# Residue Replacements in an Antibody Fv Against a Bacteroidota DUF2442 Domain-Containing Protein

The target was a DUF2442 domain-containing protein from Bacteroidota. The structures and binding effects described here were all computed, and none was measured.

Target sequence: MGENTRAKDKGEKRKNHQKNVNLQVVTAKWIEGYKIQIGFNDVSQQLVDFGPYLATHSHPYIDPYKELDQFKTFHIDRGNLVWGEDWDMIFPTWKLHRGYL

Starting antibody Fv: VH: EVQLVQSGAEVKKPGASVKVSCKASGYTSRSPILYWVRQAPGQGLEWIGEIIIYDGDTNFNEKFKSRATLTVDTSTSTAYLELSSLRSEDTAVYYCARGPRMEYWGQGTLVTVSS VL: DIQMTQSPSSLSASVGDRVTITCKASQNVNKYLAWFQQKPGKAPKGLIYSTNKLQSGVPSRFSGSGSGTDFTLTISSLQPEDFATYYCQQEGSLPFTFGQGTKVEIK

Co-folded model of the target and the binder:
Amino acid sequence: MGENTRAKDKGEKRKNHQKNVNLQVVTAKWIEGYKIQIGFNDVSQQLVDFGPYLATHSHPYIDPYKELDQFKTFHIDRGNLVWGEDWDMIFPTWKLHRGYL
Amino acid sequence: EVQLVQSGAEVKKPGASVKVSCKASGYTSRSPILYWVRQAPGQGLEWIGEIIIYDGDTNFNEKFKSRATLTVDTSTSTAYLELSSLRSEDTAVYYCARGPRMEYWGQGTLVTVSS
Amino acid sequence: DIQMTQSPSSLSASVGDRVTITCKASQNVNKYLAWFQQKPGKAPKGLIYSTNKLQSGVPSRFSGSGSGTDFTLTISSLQPEDFATYYCQQEGSLPFTFGQGTKVEIK
Repeated sequence: MGENTRAKDKGEKRKNHQKNVNLQVVTAKWIEGYKIQIGFNDVSQQLVDFGPYLATHSHPYIDPYKELDQFKTFHIDRGNLVWGEDWDMIFPTWKLHRGYL
Repeated sequence: EVQLVQSGAEVKKPGASVKVSCKASGYTSRSPILYWVRQAPGQGLEWIGEIIIYDGDTNFNEKFKSRATLTVDTSTSTAYLELSSLRSEDTAVYYCARGPRMEYWGQGTLVTVSS
Repeated sequence: DIQMTQSPSSLSASVGDRVTITCKASQNVNKYLAWFQQKPGKAPKGLIYSTNKLQSGVPSRFSGSGSGTDFTLTISSLQPEDFATYYCQQEGSLPFTFGQGTKVEIK
């Protein structure tokens, strides 16, 4: 059974990740700028740069996190990398796992 | 308090499509994820999918992926579920829900598919 | 898909009884399990998330426990307003599947 908590569901077998049942973010460390080193329950890691996404998207929920001090307030909740107690900003775990948004 | 107000009941024939709306009002939750769940008469709950309202990213239950479309109209704060190629087994109450813990639910929309 | 199996399918109990409902996942879902209550004609209402954390406004007589594949919802002292159907839902793997439900009837 394939799995991840926020996988993009296109049904295309050729581009899909391995059929991990339970892909989760387990560690996250700010490195510099808008880059976070993210560890997953399959023991893989990705250095993800959120800068390009934040530069090209605008929404009241995500705009506050363009401020670096606010960006650095991310946390892990139920295997997801999130900002804010209400998950103001969230990215699908499978996108984080592939290493780019 | 957040209210999710859904469109009214629909009666459809097999093969048609239905588009259910879900509009948030009264309170602005900061959670961007809106979920769709259905419940056939006398049956349990079935997760259809979800959409992230600020960029339109979606996740689907594979069962529905080929027939379901989730969209958001940001100008009206309204989310839509469109389900095509309807069958009698698609008869159900369709719910939208919101919040990281699915705290807020719409009132449900009965879709009846009858031959 | 991760199959969620609830036991029992239904039960009858008296006011004041301790009620226990179990939920088994076909695969490990860590602690990512929620419980919902649904009364006839109403939308579901969240009770518990992350196995054992109460949603806001939920009475303390409700509690949850478990991890991995085996989970339990407990109502320590059943009240008349607890007549409902209860569903577990796993949030560990897409699609987020629900159990088939447990109907609790008050004698």

## Heavy-chain Glu103Arg

The starting design served as the first parent. Residues are numbered sequentially along each chain. The first round tested heavy-chain Glu103Arg, in the third heavy-chain loop (CDR-H3). The replacement was predicted to be harmful, and the parent was kept.

Glu103 had no lasting contact with the target, and neither did Arg103. The replacement reversed the side chain's charge, from negative to positive, but the contacts do not explain why that should have weakened the predicted binding.

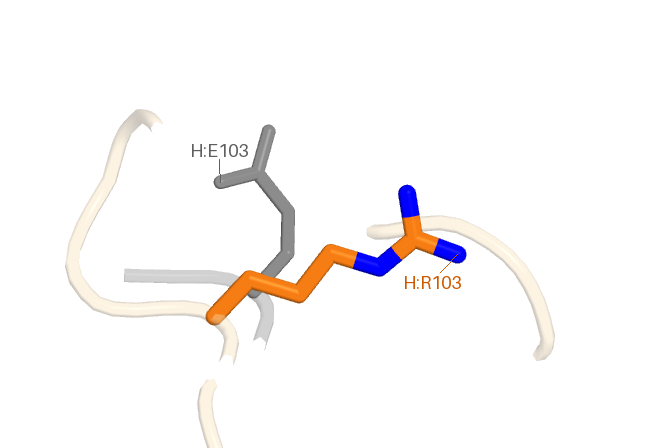
Close-up of heavy-chain Glu103Arg, with the old side chain in gray and the new one in orange; target residues are blue in these views, but none was close enough to be drawn here. Here and below, any dashes link polar atoms that lie close in one sampled model; the discussion ignores those that don't recur across predictions.

## Heavy-chain Ser29Val/Asp55Ser

This round combined two heavy-chain replacements, Ser29Val in CDR-H1 and Asp55Ser in CDR-H2. The pair came out ahead of the parent in the prediction, and both replacements were carried forward.

At position 29, the hydrogen bond to target Tyr61 came from the antibody's backbone, and it survived the change from a small polar side chain to a nonpolar one. At position 55, Asp had a hydrogen bond to target Tyr53, while Ser kept only a marginal contact there. The modelled pose also shifted, and heavy-chain Arg101 gained a side-chain hydrogen bond to the backbone of target Glu85. That new bond may have contributed to the gain. Because the two replacements were made together, neither can be given the credit.

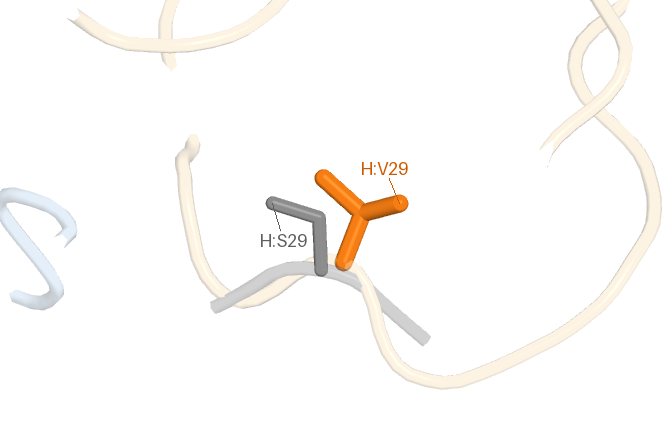
Close-up of heavy-chain Ser29Val, with no target residue close enough to be drawn.

## Heavy-chain Tyr54Met

The next replacement was heavy-chain Tyr54Met, in CDR-H2. It was expected to make a much weaker binder, so Tyr54 stayed.

In the parent, Tyr54 lay against target His59, Tyr61, Ile62 and Met89, and its side chain made a hydrogen bond to the backbone of target Ile90. Met54 kept only the contacts with His59 and Ile62. Around it, heavy-chain Pro32 and Ile53 lost their contacts with Tyr61, and heavy-chain Arg98 lost its hydrogen bond to the same residue. A likely reason is that methionine, though flexible and nonpolar, has neither the aromatic ring nor the hydroxyl group of tyrosine.

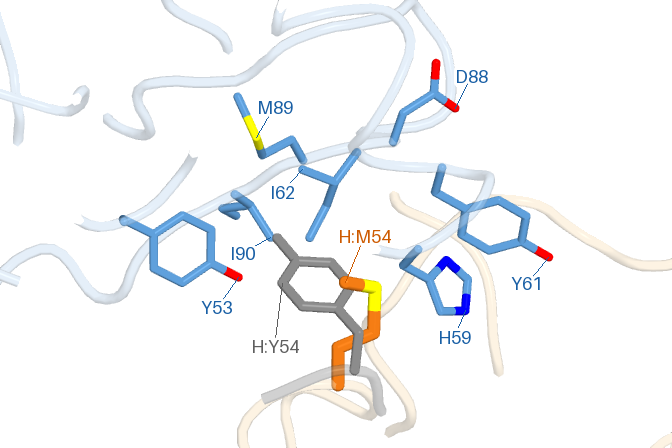
Close-up of heavy-chain Tyr54Met beside target residues including His59, Tyr61, Ile62, Met89 and Ile90.

## Light-chain Asn30Asp

Attention then moved to the light chain, with Asn30Asp in CDR-L1. This replacement was predicted to be neutral, and the parent did not change.

Asn30 had only a slight contact with target Gln24, and Asp30 had no lasting contact at all. The new negative charge therefore met no steady partner on the target. With so little contact at stake, a negligible effect is unsurprising.

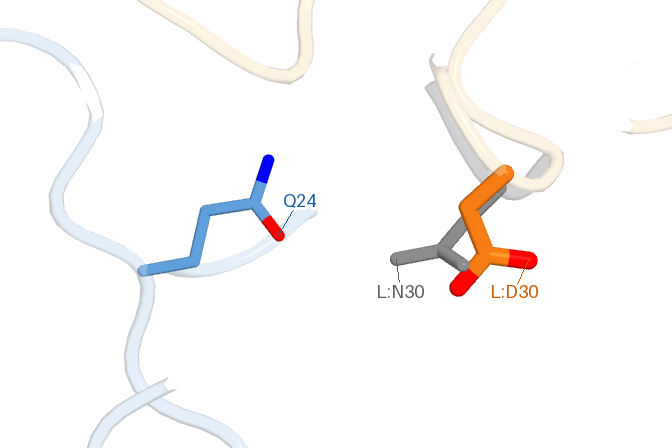
Close-up of light-chain Asn30Asp near target Gln24.

## Heavy-chain Pro32Ile/Light-chain Tyr32Trp

Two residues that share a number but sit on different chains were replaced together: heavy-chain Pro32Ile in CDR-H1 and light-chain Tyr32Trp in CDR-L1. The pair came out behind the parent in the prediction, and neither replacement was kept.

Heavy-chain Ile32 still touched target Tyr61 and Asp88, as Pro32 had. Light-chain Trp32 held on to target Arg78 but lost the contact that Tyr32 had made with target Gln24. Further losses gathered around target Tyr61: heavy-chain Ile53 and Tyr54 no longer touched it, and the hydrogen bond from heavy-chain Arg98 disappeared. Both new side chains were larger than the old ones, which may have disturbed the fit, but the round cannot show which of them did the harm.

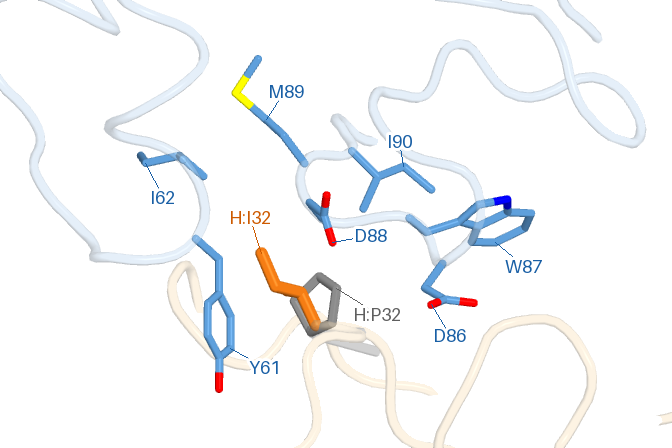
Close-up of heavy-chain Pro32Ile beside target residues including Tyr61, Trp87, Asp88 and Ile90.

## Light-chain Ser93Asn

Light-chain Ser93Asn changed a residue in CDR-L3. It was predicted to be harmless but no improvement, so Ser93 remained in the parent.

Ser93 made a hydrogen bond to target Asn22. Asn93 lost that bond but rested against the same target residue. Both side chains are polar and uncharged, and the contact that remained may have made up for the missing bond.

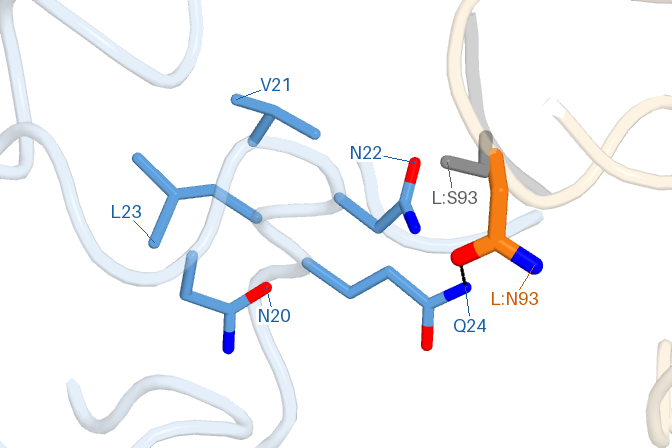
Close-up of light-chain Ser93Asn near target residues including Asn22 and Gln24.

## Light-chain Glu91Asp

Also in CDR-L3, light-chain Glu91Asp shortened an acidic side chain without removing its charge. The replacement was predicted to be beneficial, and Asp91 joined the parent.

Glu91 had formed a salt bridge with target Arg78. Asp91 kept the salt bridge and added closer side-chain contact, along with a hydrogen bond from its own backbone to Arg78. Heavy-chain Arg101 was also no longer crowded against Arg78, a residue of like charge, although heavy-chain Ile53 lost its contact with target Tyr61. The shorter acid probably allowed a closer approach to Arg78 while still balancing its positive charge.

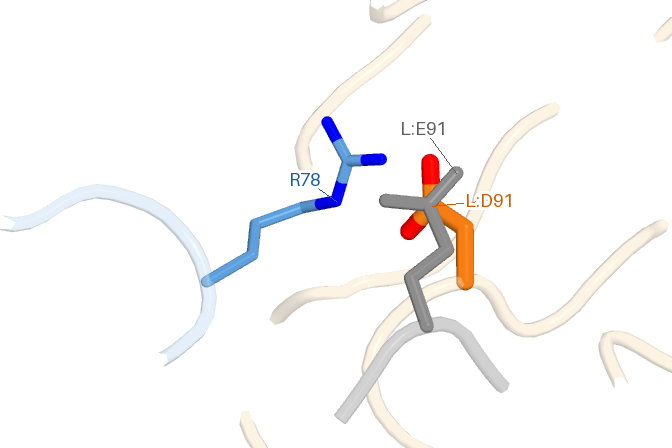
Close-up of light-chain Glu91Asp beside target Arg78.

## Heavy-chain Arg101Lys

Heavy-chain Arg101Lys exchanged one positively charged residue for another in CDR-H3. The variant was expected to be a weaker binder, and Arg101 was retained.

The side chain of Arg101 had made a hydrogen bond to the backbone of target Glu85 and a salt bridge with target Asp86. Lys101 had neither, only slight contacts with target Arg78 and Asp86. The pose shifted as well. Heavy-chain Ile53 and light-chain Ser93 gained contacts with target Tyr61 and Asn22, while light-chain Asp91 lost its backbone hydrogen bond to Arg78 and its close packing there. Positive charge alone was apparently not enough: arginine's broader charged group can engage more partners at once than lysine's.

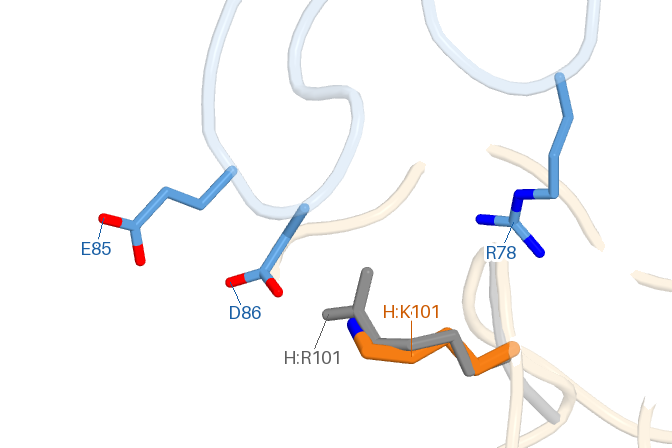
Close-up of heavy-chain Arg101Lys beside target Arg78, Glu85 and Asp86.

## Heavy-chain Pro32Ile/Asp57Ala

Heavy-chain Pro32Ile returned, this time with Asp57Ala in CDR-H2. The combination was predicted to be strongly deleterious, and the parent stood.

Ile32 touched target Tyr61 and Ile90, whereas Pro32 had touched Tyr61 and Asp88. At position 57, Asp had formed a salt bridge with target Lys95 and lain against target Pro92; Ala57 kept only the Pro92 contact. The pose shifted, heavy-chain Tyr54 lost its contact with Tyr61, and light-chain Asp91 lost its backbone hydrogen bond to Arg78. Alanine has no charge to offer Lys95, so the missing salt bridge is a plausible cause of harm, but Asp57Ala was never tested without Pro32Ile.

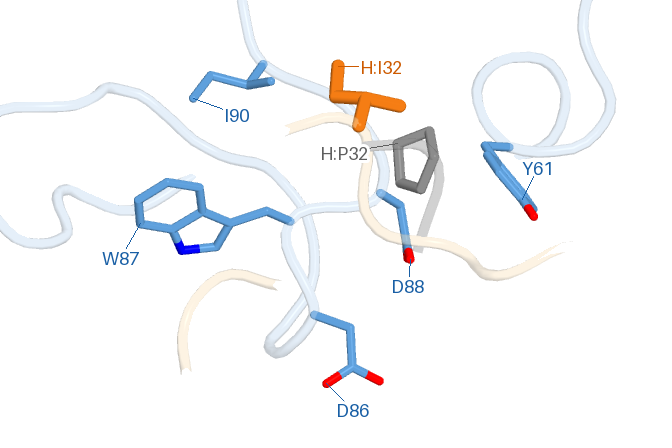
Close-up of heavy-chain Pro32Ile beside target residues including Tyr61, Trp87, Asp88 and Ile90.

## Heavy-chain Pro32Ser

Position 32 of the heavy chain was then changed alone, by Pro32Ser. This variant came out ahead in the prediction, and Ser32 was carried forward.

Pro32 had only packed against target Tyr61 and Asp88. Ser32 gave up those contacts for two hydrogen bonds, one between its backbone and that of target Trp87, the other from its side chain to the backbone of target Asp88. Nearby in CDR-H2, Ile52 gained contact with target Phe91, Ile53 with Tyr61, and Asp57 with Lys95, while Tyr54 lost its contact with Tyr61. A small polar side chain seems to have suited this stretch of exposed target backbone better than nonpolar proline.

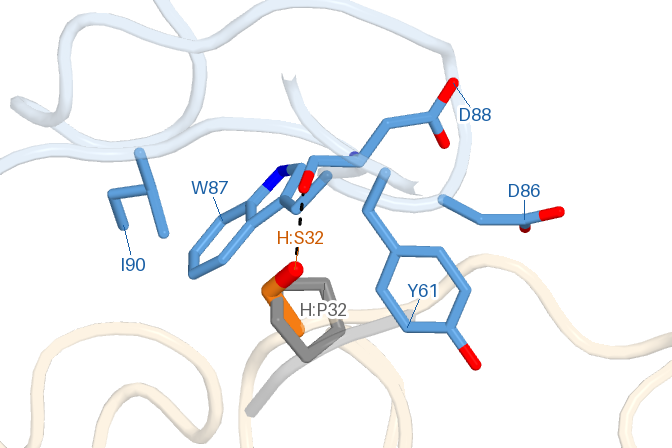
Close-up of heavy-chain Pro32Ser beside target residues including Trp87 and Asp88.

## Heavy-chain Ser32Tyr

The new serine was itself replaced, by heavy-chain Ser32Tyr. The result was expected to be a far weaker binder, and the parent kept Ser32.

Tyr32 lay against target Tyr61, but both hydrogen bonds made by Ser32 were gone. Heavy-chain Ser31, Ile53 and Asp57 also lost contacts, with target Asp86, Tyr61 and Lys95 respectively. Tyrosine has a hydroxyl group too, so its much greater size is the likelier problem.

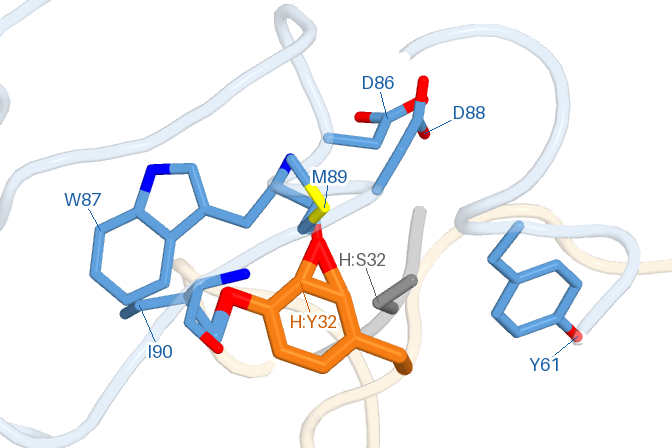
Close-up of heavy-chain Ser32Tyr beside target residues including Tyr61, Trp87 and Asp88.

## Light-chain Ser93Asn, Repeated

Light-chain Ser93Asn was tried again, now on a parent carrying light-chain Asp91 and heavy-chain Ser32. Once more it was predicted to be neutral, and Ser93 stayed.

Both residues had only marginal contact with target Asn22 and Gln24. Heavy-chain Asp57 lost some contact with target Lys95, with no predicted cost. Exchanging one small polar side chain for a somewhat larger one appears to have mattered little at this lightly engaged position.

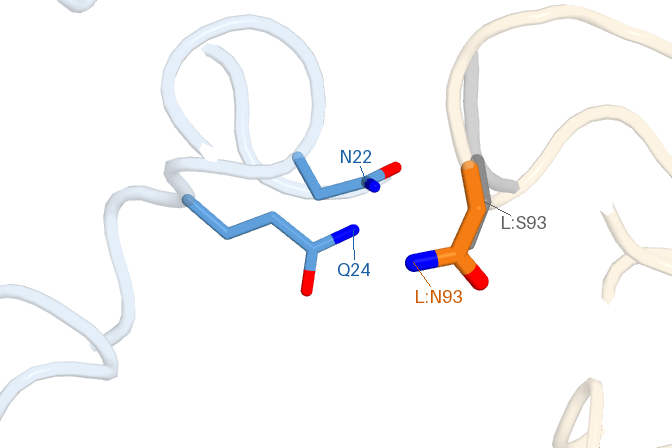
Close-up of light-chain Ser93Asn near target Asn22 and Gln24.

## Heavy-chain Ser32Lys/Ile33Leu

Two neighbors in CDR-H1 changed together in heavy-chain Ser32Lys/Ile33Leu. The pair was predicted to be severely harmful, and the parent was unchanged.

Lys32 touched target Tyr61 but formed neither of Ser32's hydrogen bonds. Leu33 kept Ile33's contact with target Trp87 and added one with target Ile90. Elsewhere in the loop, Val29 lost its backbone hydrogen bond to Tyr61, and Ser31 lost both its contact with target Asp86 and its side-chain hydrogen bond to that residue's backbone. The long, charged lysine may have displaced the loop, but the effect of Ile33Leu was not isolated.

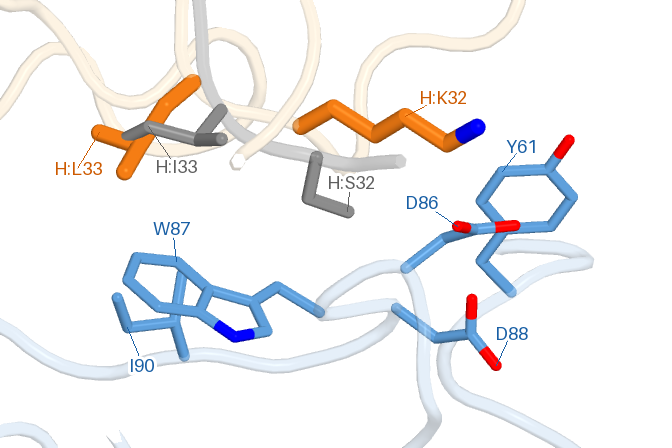
Close-up of heavy-chain Ser32Lys/Ile33Leu beside target residues including Tyr61, Trp87, Asp88 and Ile90.

## Light-chain Gly92Ser

Light-chain Gly92Ser added a small polar side chain in CDR-L3. It was predicted to be harmless, with no advantage over the parent, and Gly92 was kept.

The residue's backbone made a hydrogen bond to target Gln24 both before and after. Heavy-chain Asp57 again lost some contact with target Lys95. Since the bond did not depend on the side chain, the replacement had little to disturb.

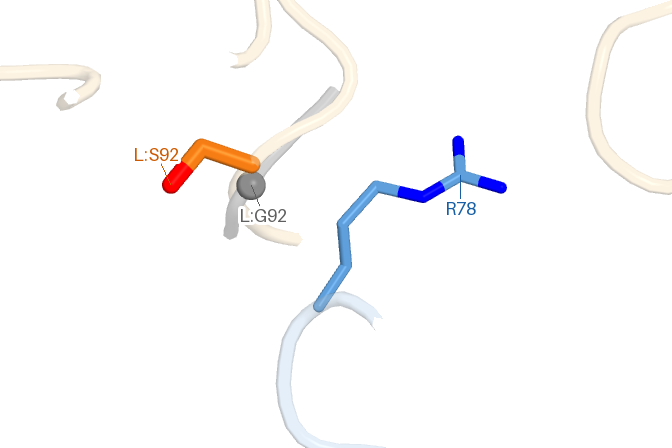
Close-up of light-chain Gly92Ser, with target Arg78 drawn.

## Heavy-chain Ile52Tyr

Heavy-chain Ile52Tyr placed an aromatic residue in CDR-H2. The variant came out behind in the prediction, and Ile52 was retained.

Ile52 and Tyr52 touched the same three target residues, Ile90, Phe91 and Pro92. Heavy-chain Ile33 even gained contact with Ile90, but Ser31, Ile53 and Asp57 lost theirs with target Asp86, Tyr61 and Lys95. The larger ring may have fitted this nonpolar patch only at the expense of its surroundings.

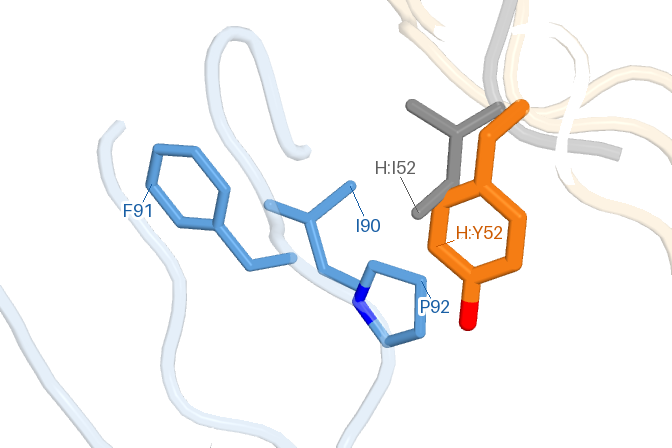
Close-up of heavy-chain Ile52Tyr beside target Ile90, Phe91 and Pro92.

## Heavy-chain Arg98Ile

Heavy-chain Arg98Ile replaced a charged residue in CDR-H3 with a nonpolar one. It was predicted to be neutral, and Arg98 stayed in the parent.

Arg98 had made a hydrogen bond to target Tyr61, and Ile98 made no lasting contact. Heavy-chain Val29 exchanged its backbone hydrogen bond to Tyr61 for contact with target Asp86, and Asp57 lost some contact with Lys95. The bond from Arg98 therefore seems to have contributed little to the predicted binding.

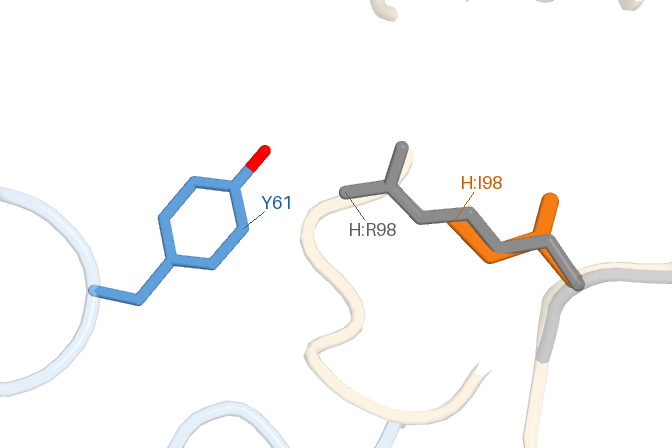
Close-up of heavy-chain Arg98Ile near target Tyr61.

## The Final Design

The best design was the parent left standing after the last round. It carried heavy-chain Ser29Val, Pro32Ser and Asp55Ser with light-chain Glu91Asp, and was predicted to bind far better than the starting antibody.

Final antibody Fv: VH: EVQLVQSGAEVKKPGASVKVSCKASGYTVRSSILYWVRQAPGQGLEWIGEIIIYSGDTNFNEKFKSRATLTVDTSTSTAYLELSSLRSEDTAVYYCARGPRMEYWGQGTLVTVSS VL: DIQMTQSPSSLSASVGDRVTITCKASQNVNKYLAWFQQKPGKAPKGLIYSTNKLQSGVPSRFSGSGSGTDFTLTISSLQPEDFATYYCQQDGSLPFTFGQGTKVEIK

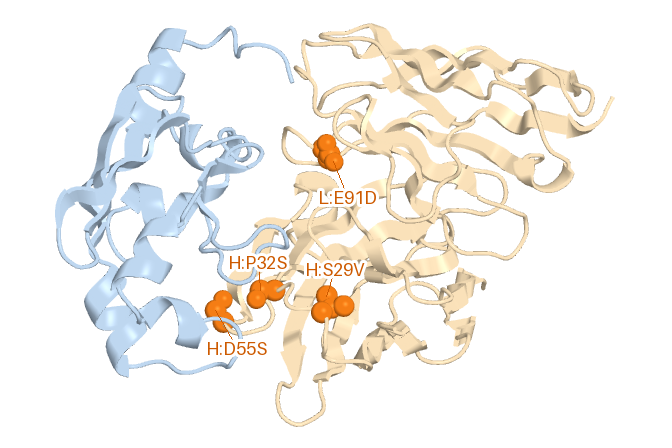
The whole final complex, with the target in pale blue, the binder in pale orange, and the side chains that differ from the starting design shown as orange spheres.

## What This Target Wants from a Binder

The predictions favored a small polar residue at heavy-chain position 32, where serine could bond to the backbone of target Trp87 and Asp88. Tyrosine there was predicted to be very harmful. Isoleucine and lysine also appeared only in weakened variants, though always beside a second replacement.

In CDR-H2, the predictions favored tyrosine at position 54, for its aromatic contacts and its bond to the backbone of Ile90, and isoleucine rather than tyrosine at position 52, against Ile90, Phe91 and Pro92. An acid at position 57 suited Lys95, but the evidence for keeping it came from a double replacement.

Charge needed the right shape as well as the right sign. Light-chain position 91 favored aspartate over glutamate opposite Arg78, and heavy-chain position 101 favored arginine over lysine beside Glu85 and Asp86. Glutamate was also preferred to arginine at heavy-chain position 103, for reasons the contacts left unclear. The gain from Ser29Val/Asp55Ser belonged to the pair and could not be divided.

Light-chain positions 30, 92 and 93 and heavy-chain position 98 tolerated the replacements tried, so they offered room for change but no predicted gain. The changes to avoid were bulk at heavy-chain position 32, loss of the tyrosine at position 54, and the assumption that a matching charge or an unchanged set of direct contacts would be enough to preserve predicted binding.